Side-chain requirements of a nanobody designed against a RelE/ParE family toxin

The target was a RelE/ParE family toxin from a type II toxin-antitoxin system of Bacteroidota: MAYRLQFFDEVIVDIQEAKNWYKEQKDGLEIKFSLAVEIALERITKFPTAYSIRYKNIRLIYTKTFPYVIHYYVDELHQLVVITAIVHRKRHPDTARKRV

The starting binder was a nanobody of 126 residues: EVQLLESGGGEVQPGGSLRLSCAASGFTFSTYIMSWYRQAPGKQREWVSTILSSGRTRYAESVKGRFTISRDNAKNTLYLQMSSLRAEDTAVYYCAAYNGRVISPSGLRRLLLGYWGQGTLVTVKP

Predicted starting complex, target first:
Amino acid sequence: MAYRLQFFDEVIVDIQEAKNWYKEQKDGLEIKFSLAVEIALERITKFPTAYSIRYKNIRLIYTKTFPYVIHYYVDELHQLVVITAIVHRKRHPDTARKRV
Amino acid sequence: EVQLLESGGGEVQPGGSLRLSCAASGFTFSTYIMSWYRQAPGKQREWVSTILSSGRTRYAESVKGRFTISRDNAKNTLYLQMSSLRAEDTAVYYCAAYNGRVISPSGLRRLLLGYWGQGTLVTVKP
């Protein structure tokens, strides 16, 4: 049984910002970005502990094609994957780290 | 029933200012993420700004420094203060509300599904 997802509120805006940026580059690119994120999220809900912990209790998964990193922790008691950030891989690491 | 009602649109000269309002009812306003979007004639709807329930704000690059989003939780009202207006700001402006809950990965597109107002027209004329 796959884990459920929960998002920090900041992640909604992370997605809005990224989609807006890609749409400004080329119409349709924001849709491909969204799909890449969905695929990565599907993987971690099925295999929540496949990726090692990188800081505190946070694990990372990279989107394919797009240079974005999804930060998350696993709440095994409630069977949740909690998404804390979706940010460009070149973004200053404190952007995501300050949320936890 | 959820309702979002935008107001404050109108005609304005370049460099001018307008304040948009969005009156909300039918949900717990203080816990929702609120956004402004806009749609120019012949273009797709684009994100303008978001204010979180915490009060933190984010802006599209094209409006940073010129637009200020705010909310008044006591009045269930979202605002957009627009200044230094330009012709490219001409659009129908929409208020949107999201509760931020996503239960499955296939629901990512539903992150942006929420409640939408009918829009208010802003025209910046030379």

The site centred on a target helix running through Asp9, Ile12, Val13, Gln16 and Glu17, which faced the binder's CDR1, CDR2 and framework. CDR3 reached the strand around target Phe7 and a second helix bearing Val37 and Glu38. Residues are numbered sequentially along each chain, not by an antibody scheme. All structures and changes in binding came from computation, not experiment. Each candidate was made from the best design so far, called the reference, and compared with it.

The Arg58Val candidate had a far lower predicted affinity than the reference. In CDR2, Arg58 had lain against target Val13 and Glu17 and formed a salt bridge with the latter. Valine still touched both but could not pair with the acid, and binder Ser35 lost its hydrogen bond to target Gln16. The salt bridge apparently outweighed any repulsion from nearby target Arg99.

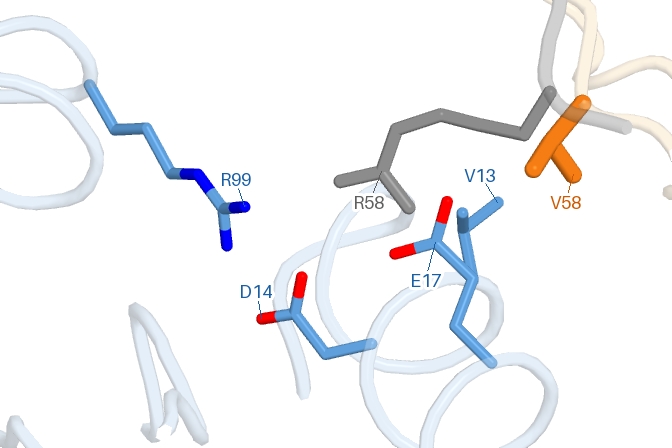
Arg58Val, with the old side chain in gray, the new one in orange, and target Val13, Asp14, Glu17 and Arg99 in blue. Throughout, dashed lines are the polar contacts of just the one model drawn; a bond that most other predictions lack is treated as absent in the text.

Ile33Arg merited attention because it severely impaired modelled binding. This CDR1 isoleucine had rested on target Asp9 and Ile12. The candidate could not be placed reliably, so it remained an inference that a long, charged side chain fitted poorly there, even beside an aspartate.

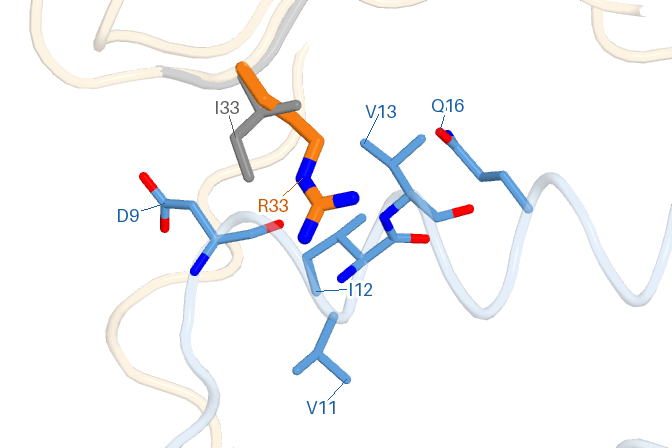
Ile33Arg laid onto the reference pose, near target Asp9, Ile12 and Val13.

Predicted binding with Arg58Met worsened sharply, and no dependable structure of the complex emerged. Methionine offers much of arginine's reach without its charge, suggesting that length alone could not replace the pairing with target Glu17.

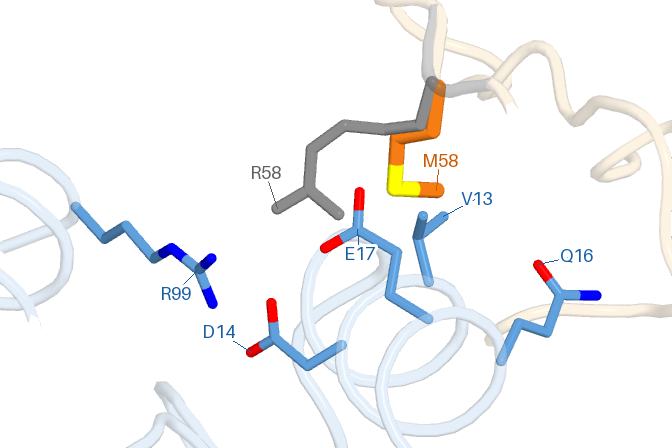
Arg58Met laid onto the reference pose, near target Val13, Glu17 and Arg99.

The computed grip of the Arg109Ala candidate neither tightened nor loosened, and the reference was retained. Alanine gave up a CDR3 salt bridge to target Glu38 and only grazed that residue. The bridge probably contributed little, as can happen when water competes for both charges.

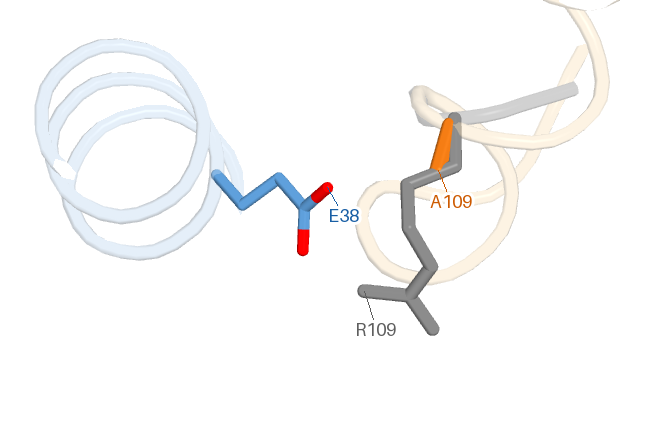
Arg109Ala beside target Glu38.

There was reason to expect that Arg58Lys made binding neither stronger nor weaker. Lysine preserved the contact with target Val13 and the salt bridge to Glu17, although binder Pro105 drew away from target Leu5, Leu41 and Glu42. Set against valine and methionine, this pointed to positive charge as the requirement at position 58. The reference kept its arginine.

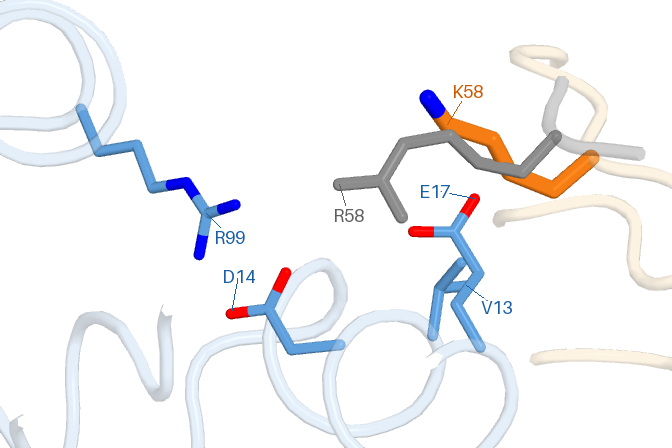
Arg58Lys with target Val13, Asp14, Glu17 and Arg99.

According to the model, binding after Leu52Asn moved steeply downward. The CDR2 leucine had covered target Asp9, Glu10 and Val13, whereas the polar asparagine scarcely reached Asp9. The binder shifted, its Arg58 forming a salt bridge with target Glu10 while its Ser35 and Tyr37 lost their hydrogen bonds to target Gln16. Leucine's nonpolar bulk may therefore have held the binder in register along the helix.

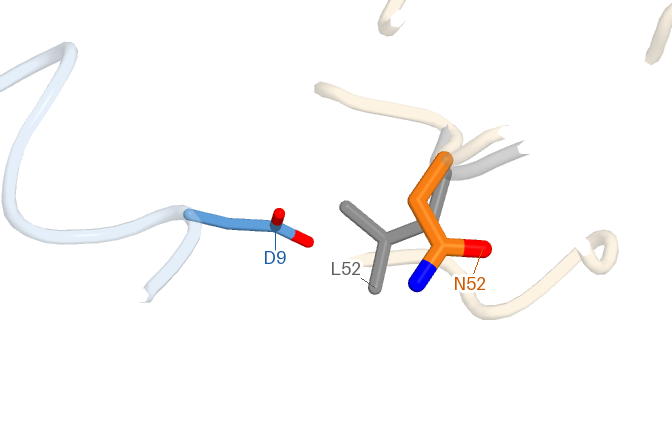
Leu52Asn near target Asp9, with the earlier binder laid onto the new pose.

For the Ile33Trp candidate, predicted affinity was much lower than for the reference. Tryptophan kept the contacts with target Asp9 and Ile12, reached Phe8 and donated a hydrogen bond to Asp9, while binder Arg58 ceased to lie against target Glu17. These contacts hardly explained so large a decline, though the bulky ring may have been difficult to accommodate.

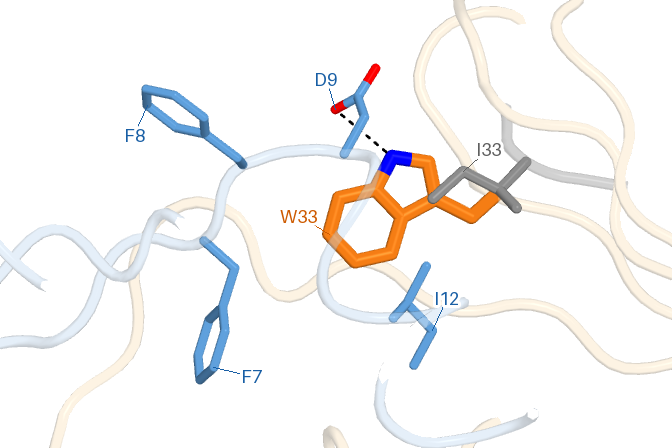
Ile33Trp among target Phe7, Phe8, Asp9 and Ile12.

Leu108Arg merited attention because it improved modelled binding. The CDR3 leucine had touched target Val37 and Glu38, yet arginine found no lasting partner on the target. Instead, binder Leu111 gained contact with target Ile15, Ser34 and Val37, while binder Leu52, Arg58 and Pro105 lost packing against target Glu10, Glu17 and Leu5, respectively. The benefit was plausibly indirect, arising from a loop arrangement that seated Leu111 better. This candidate became the reference.

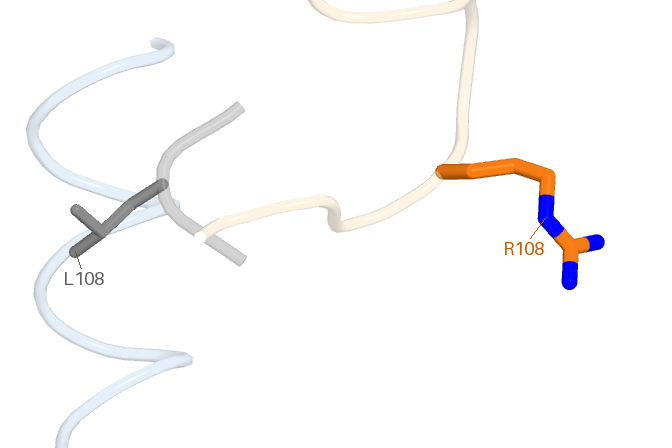
Leu108Arg, with the earlier binder laid onto the new pose and no target residue near enough to draw.

With Ser35Asn, computed binding worsened greatly. The CDR1 serine had formed a hydrogen bond with target Gln16, as had binder Tyr37, Trp47 and Thr50 in the starting design. Asparagine can also form hydrogen bonds, so its greater size in this crowded spot was a possible cause, but the candidate's placement was too uncertain to confirm it.

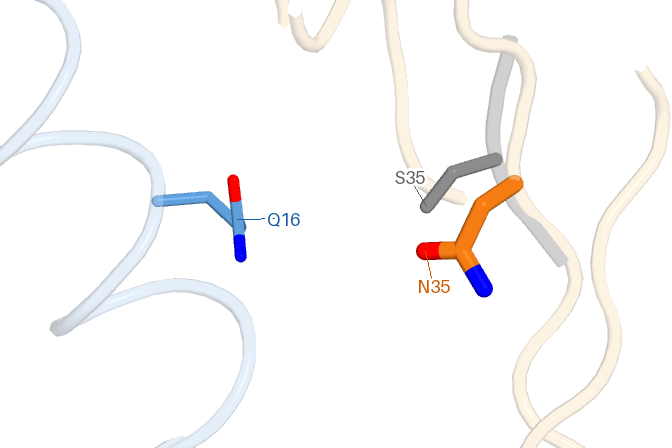
Ser35Asn beside target Gln16.

The predicted grip of the Tyr98Asn candidate loosened. In the reference, this CDR3 ring leaned on target Ile12, which asparagine merely brushed, and binder Leu111 also parted from target Ser34. A small amide was presumably a poor substitute for a broad ring against a hydrophobic side chain.

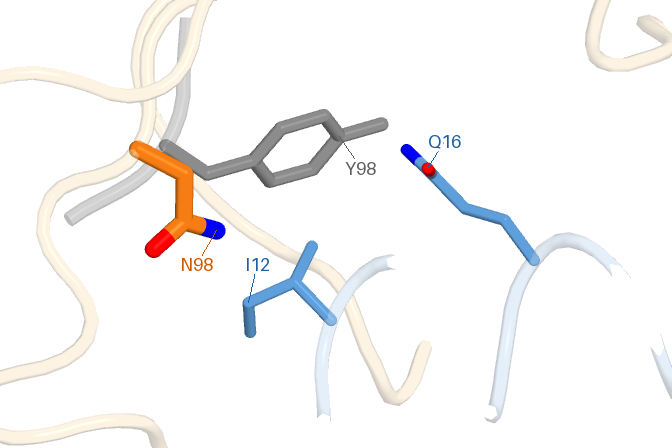
Tyr98Asn with target Ile12 and Gln16.

Leu112Tyr could be expected to make binding weaker. In the reference, this CDR3 leucine spanned target Ile12 and Ile15, but tyrosine retained only Ile12. The neighbouring binder Leu111 lost both its contact with target Ser34 and its backbone hydrogen bond to Glu38, suggesting that the larger, flatter side chain disturbed the loop.

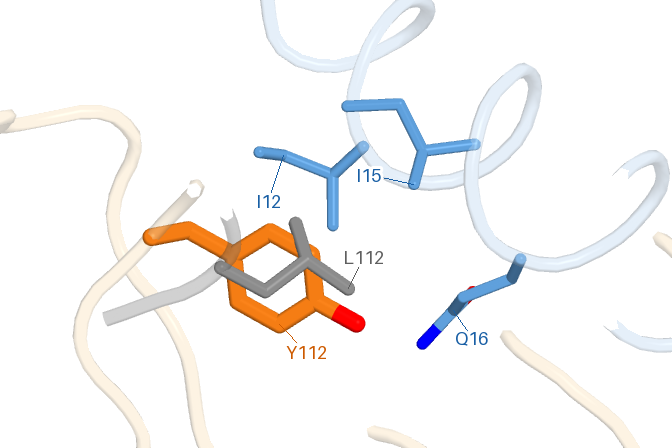
Leu112Tyr with target Ile12, Ile15 and Gln16.

In the model, binding after Ser35Lys fell far below that of the reference. No trustworthy arrangement of the complex was found. A long, charged side chain probably could not occupy the space where serine's hydroxyl had met target Gln16.

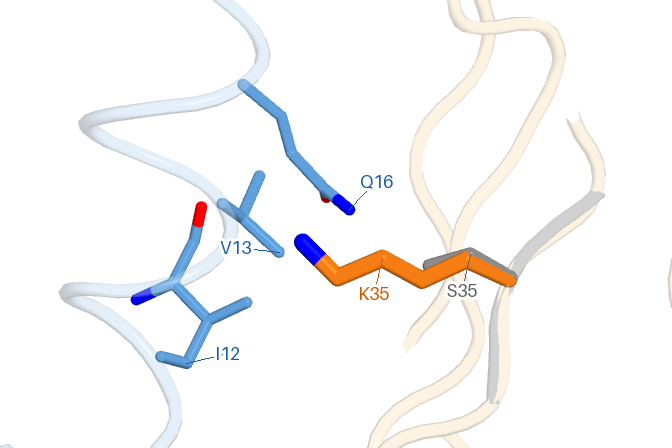
Ser35Lys laid onto the reference pose, near target Ile12, Val13 and Gln16.

The Ser35Leu candidate showed far lower computed affinity than the reference. Its position on the target was unresolved, and a leucine side chain cannot reproduce the hydrogen bond to target Gln16. Polar, charged and nonpolar replacements had all fared badly, and all were larger than serine, which implied a tight limit on size.

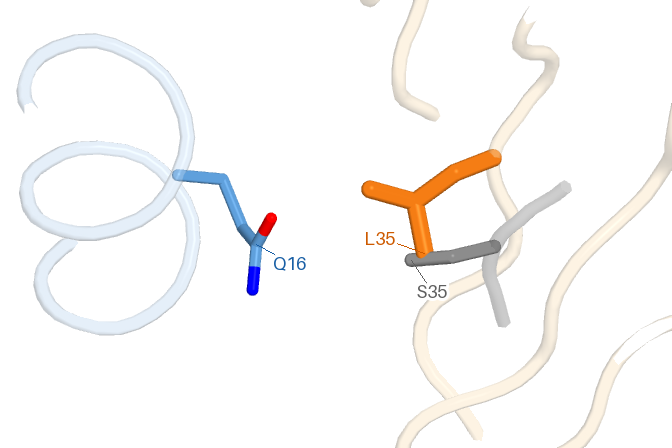
Ser35Leu beside target Gln16.

Ser104Pro was of interest because it improved predicted binding. Neither residue at this CDR3 position made persistent contact with the target, but binder Val102 now reached target Arg4. Proline restricts the backbone and may have favored a loop shape suited to the site. The mutation joined Leu108Arg in the reference.

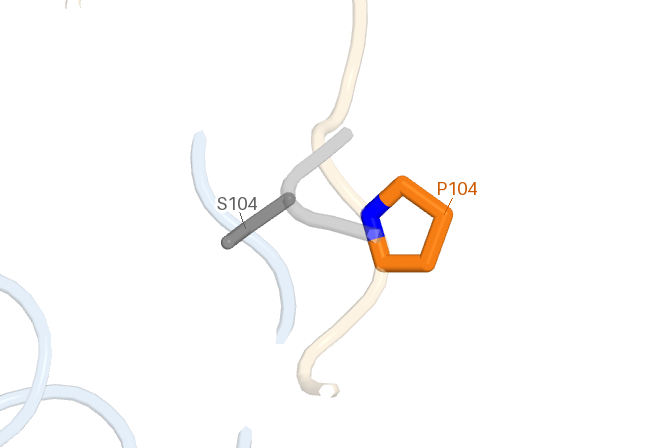
Ser104Pro, with no target residue near enough to draw.

Modelled binding with Ile33Val improved. Valine, smaller by a methylene group, maintained the contacts with target Asp9 and Ile12. Binder Leu52 regained target Glu10 and binder Arg101 met target Gln6, although Val102 withdrew from target Arg4. Given the results with arginine and tryptophan, a compact side chain seemed to let the surrounding surfaces fit better. The mutation was carried into the reference.

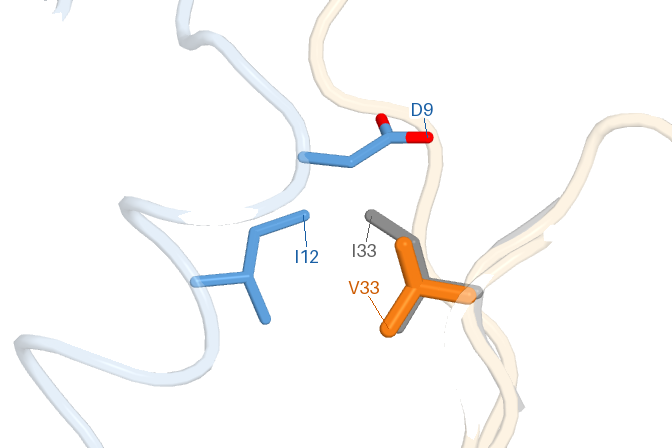
Ile33Val with target Asp9 and Ile12.

The grip of the Tyr98Phe candidate was predicted to be about as tight as that of the reference, which was retained. Phenylalanine lay on target Ile12 as tyrosine had, though binder Leu111 lost its backbone hydrogen bond to target Glu38. Together with the asparagine result, this suggested that the ring mattered more than its hydroxyl.

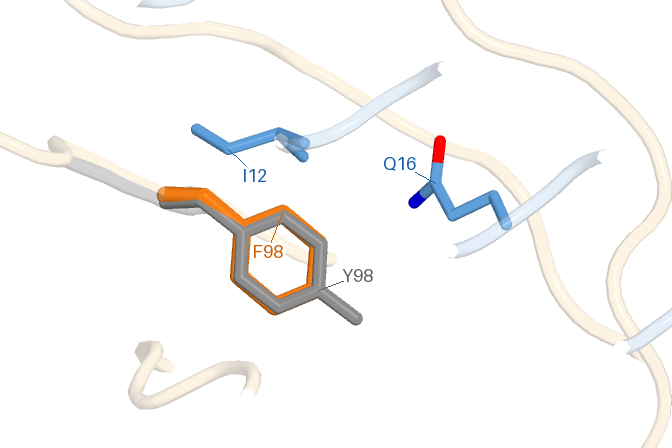
Tyr98Phe with target Ile12 and Gln16.

There were grounds to expect that Val33Ala made binding weaker. Alanine made only glancing contact with target Asp9 and Ile12, where valine had nestled. Binder Ser53 gained a backbone hydrogen bond to target Asp9, but binder Arg101 lost target Gln6. A lone methyl group was apparently too small to fill the space.

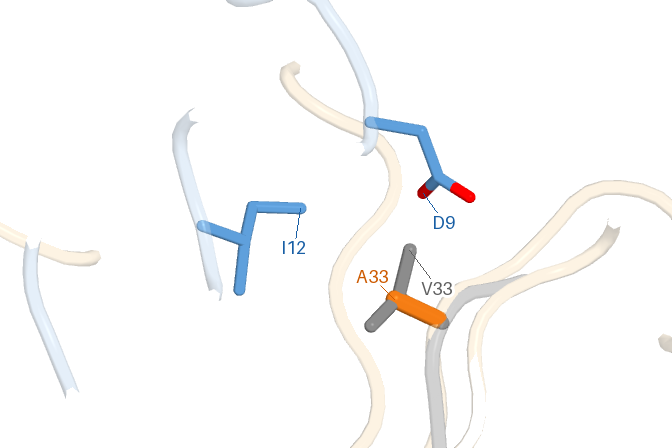
Val33Ala with target Asp9 and Ile12.

The best design overall combined Ile33Val, Ser104Pro and Leu108Arg, and was predicted, with a confidently modelled interface, to bind far better than the starting nanobody: EVQLLESGGGEVQPGGSLRLSCAASGFTFSTYVMSWYRQAPGKQREWVSTILSSGRTRYAESVKGRFTISRDNAKNTLYLQMSSLRAEDTAVYYCAAYNGRVIPPSGRRRLLLGYWGQGTLVTVKP

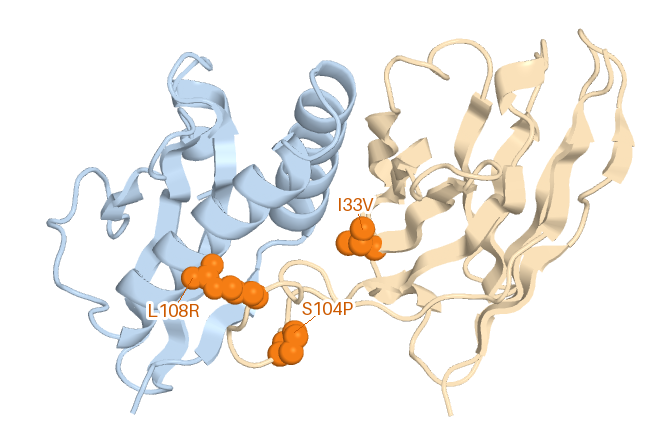
The final complex, with the target in pale blue, the binder in pale orange and the side chains that differ from the start as orange spheres.

Taken together, the predictions favored a binder that surrounded target Gln16 with hydrogen bonds and covered the nonpolar side chains nearby. Binder Ser35, Tyr37, Trp47 and Thr50 supplied those bonds, and position 35, the only one of them varied, appeared to need its small hydroxyl-bearing side chain. Around target Ile12, the preferred binder residues were a compact branched one at 33, an aromatic ring at 98 and leucine at 112. Binder Leu52 covered target Val13, and a positive charge at binder position 58 paired with target Glu17. In CDR3, Ile103 and Leu111 lay against the target, while Pro104 and Arg108 seemed to help through loop shape and the salt bridge from Arg109 appeared dispensable. The predictions disfavored enlarging position 35, neutralizing 58, overfilling or underfilling 33, placing tyrosine at 112, and trading the packing at 52 or 98 for a small polar side chain.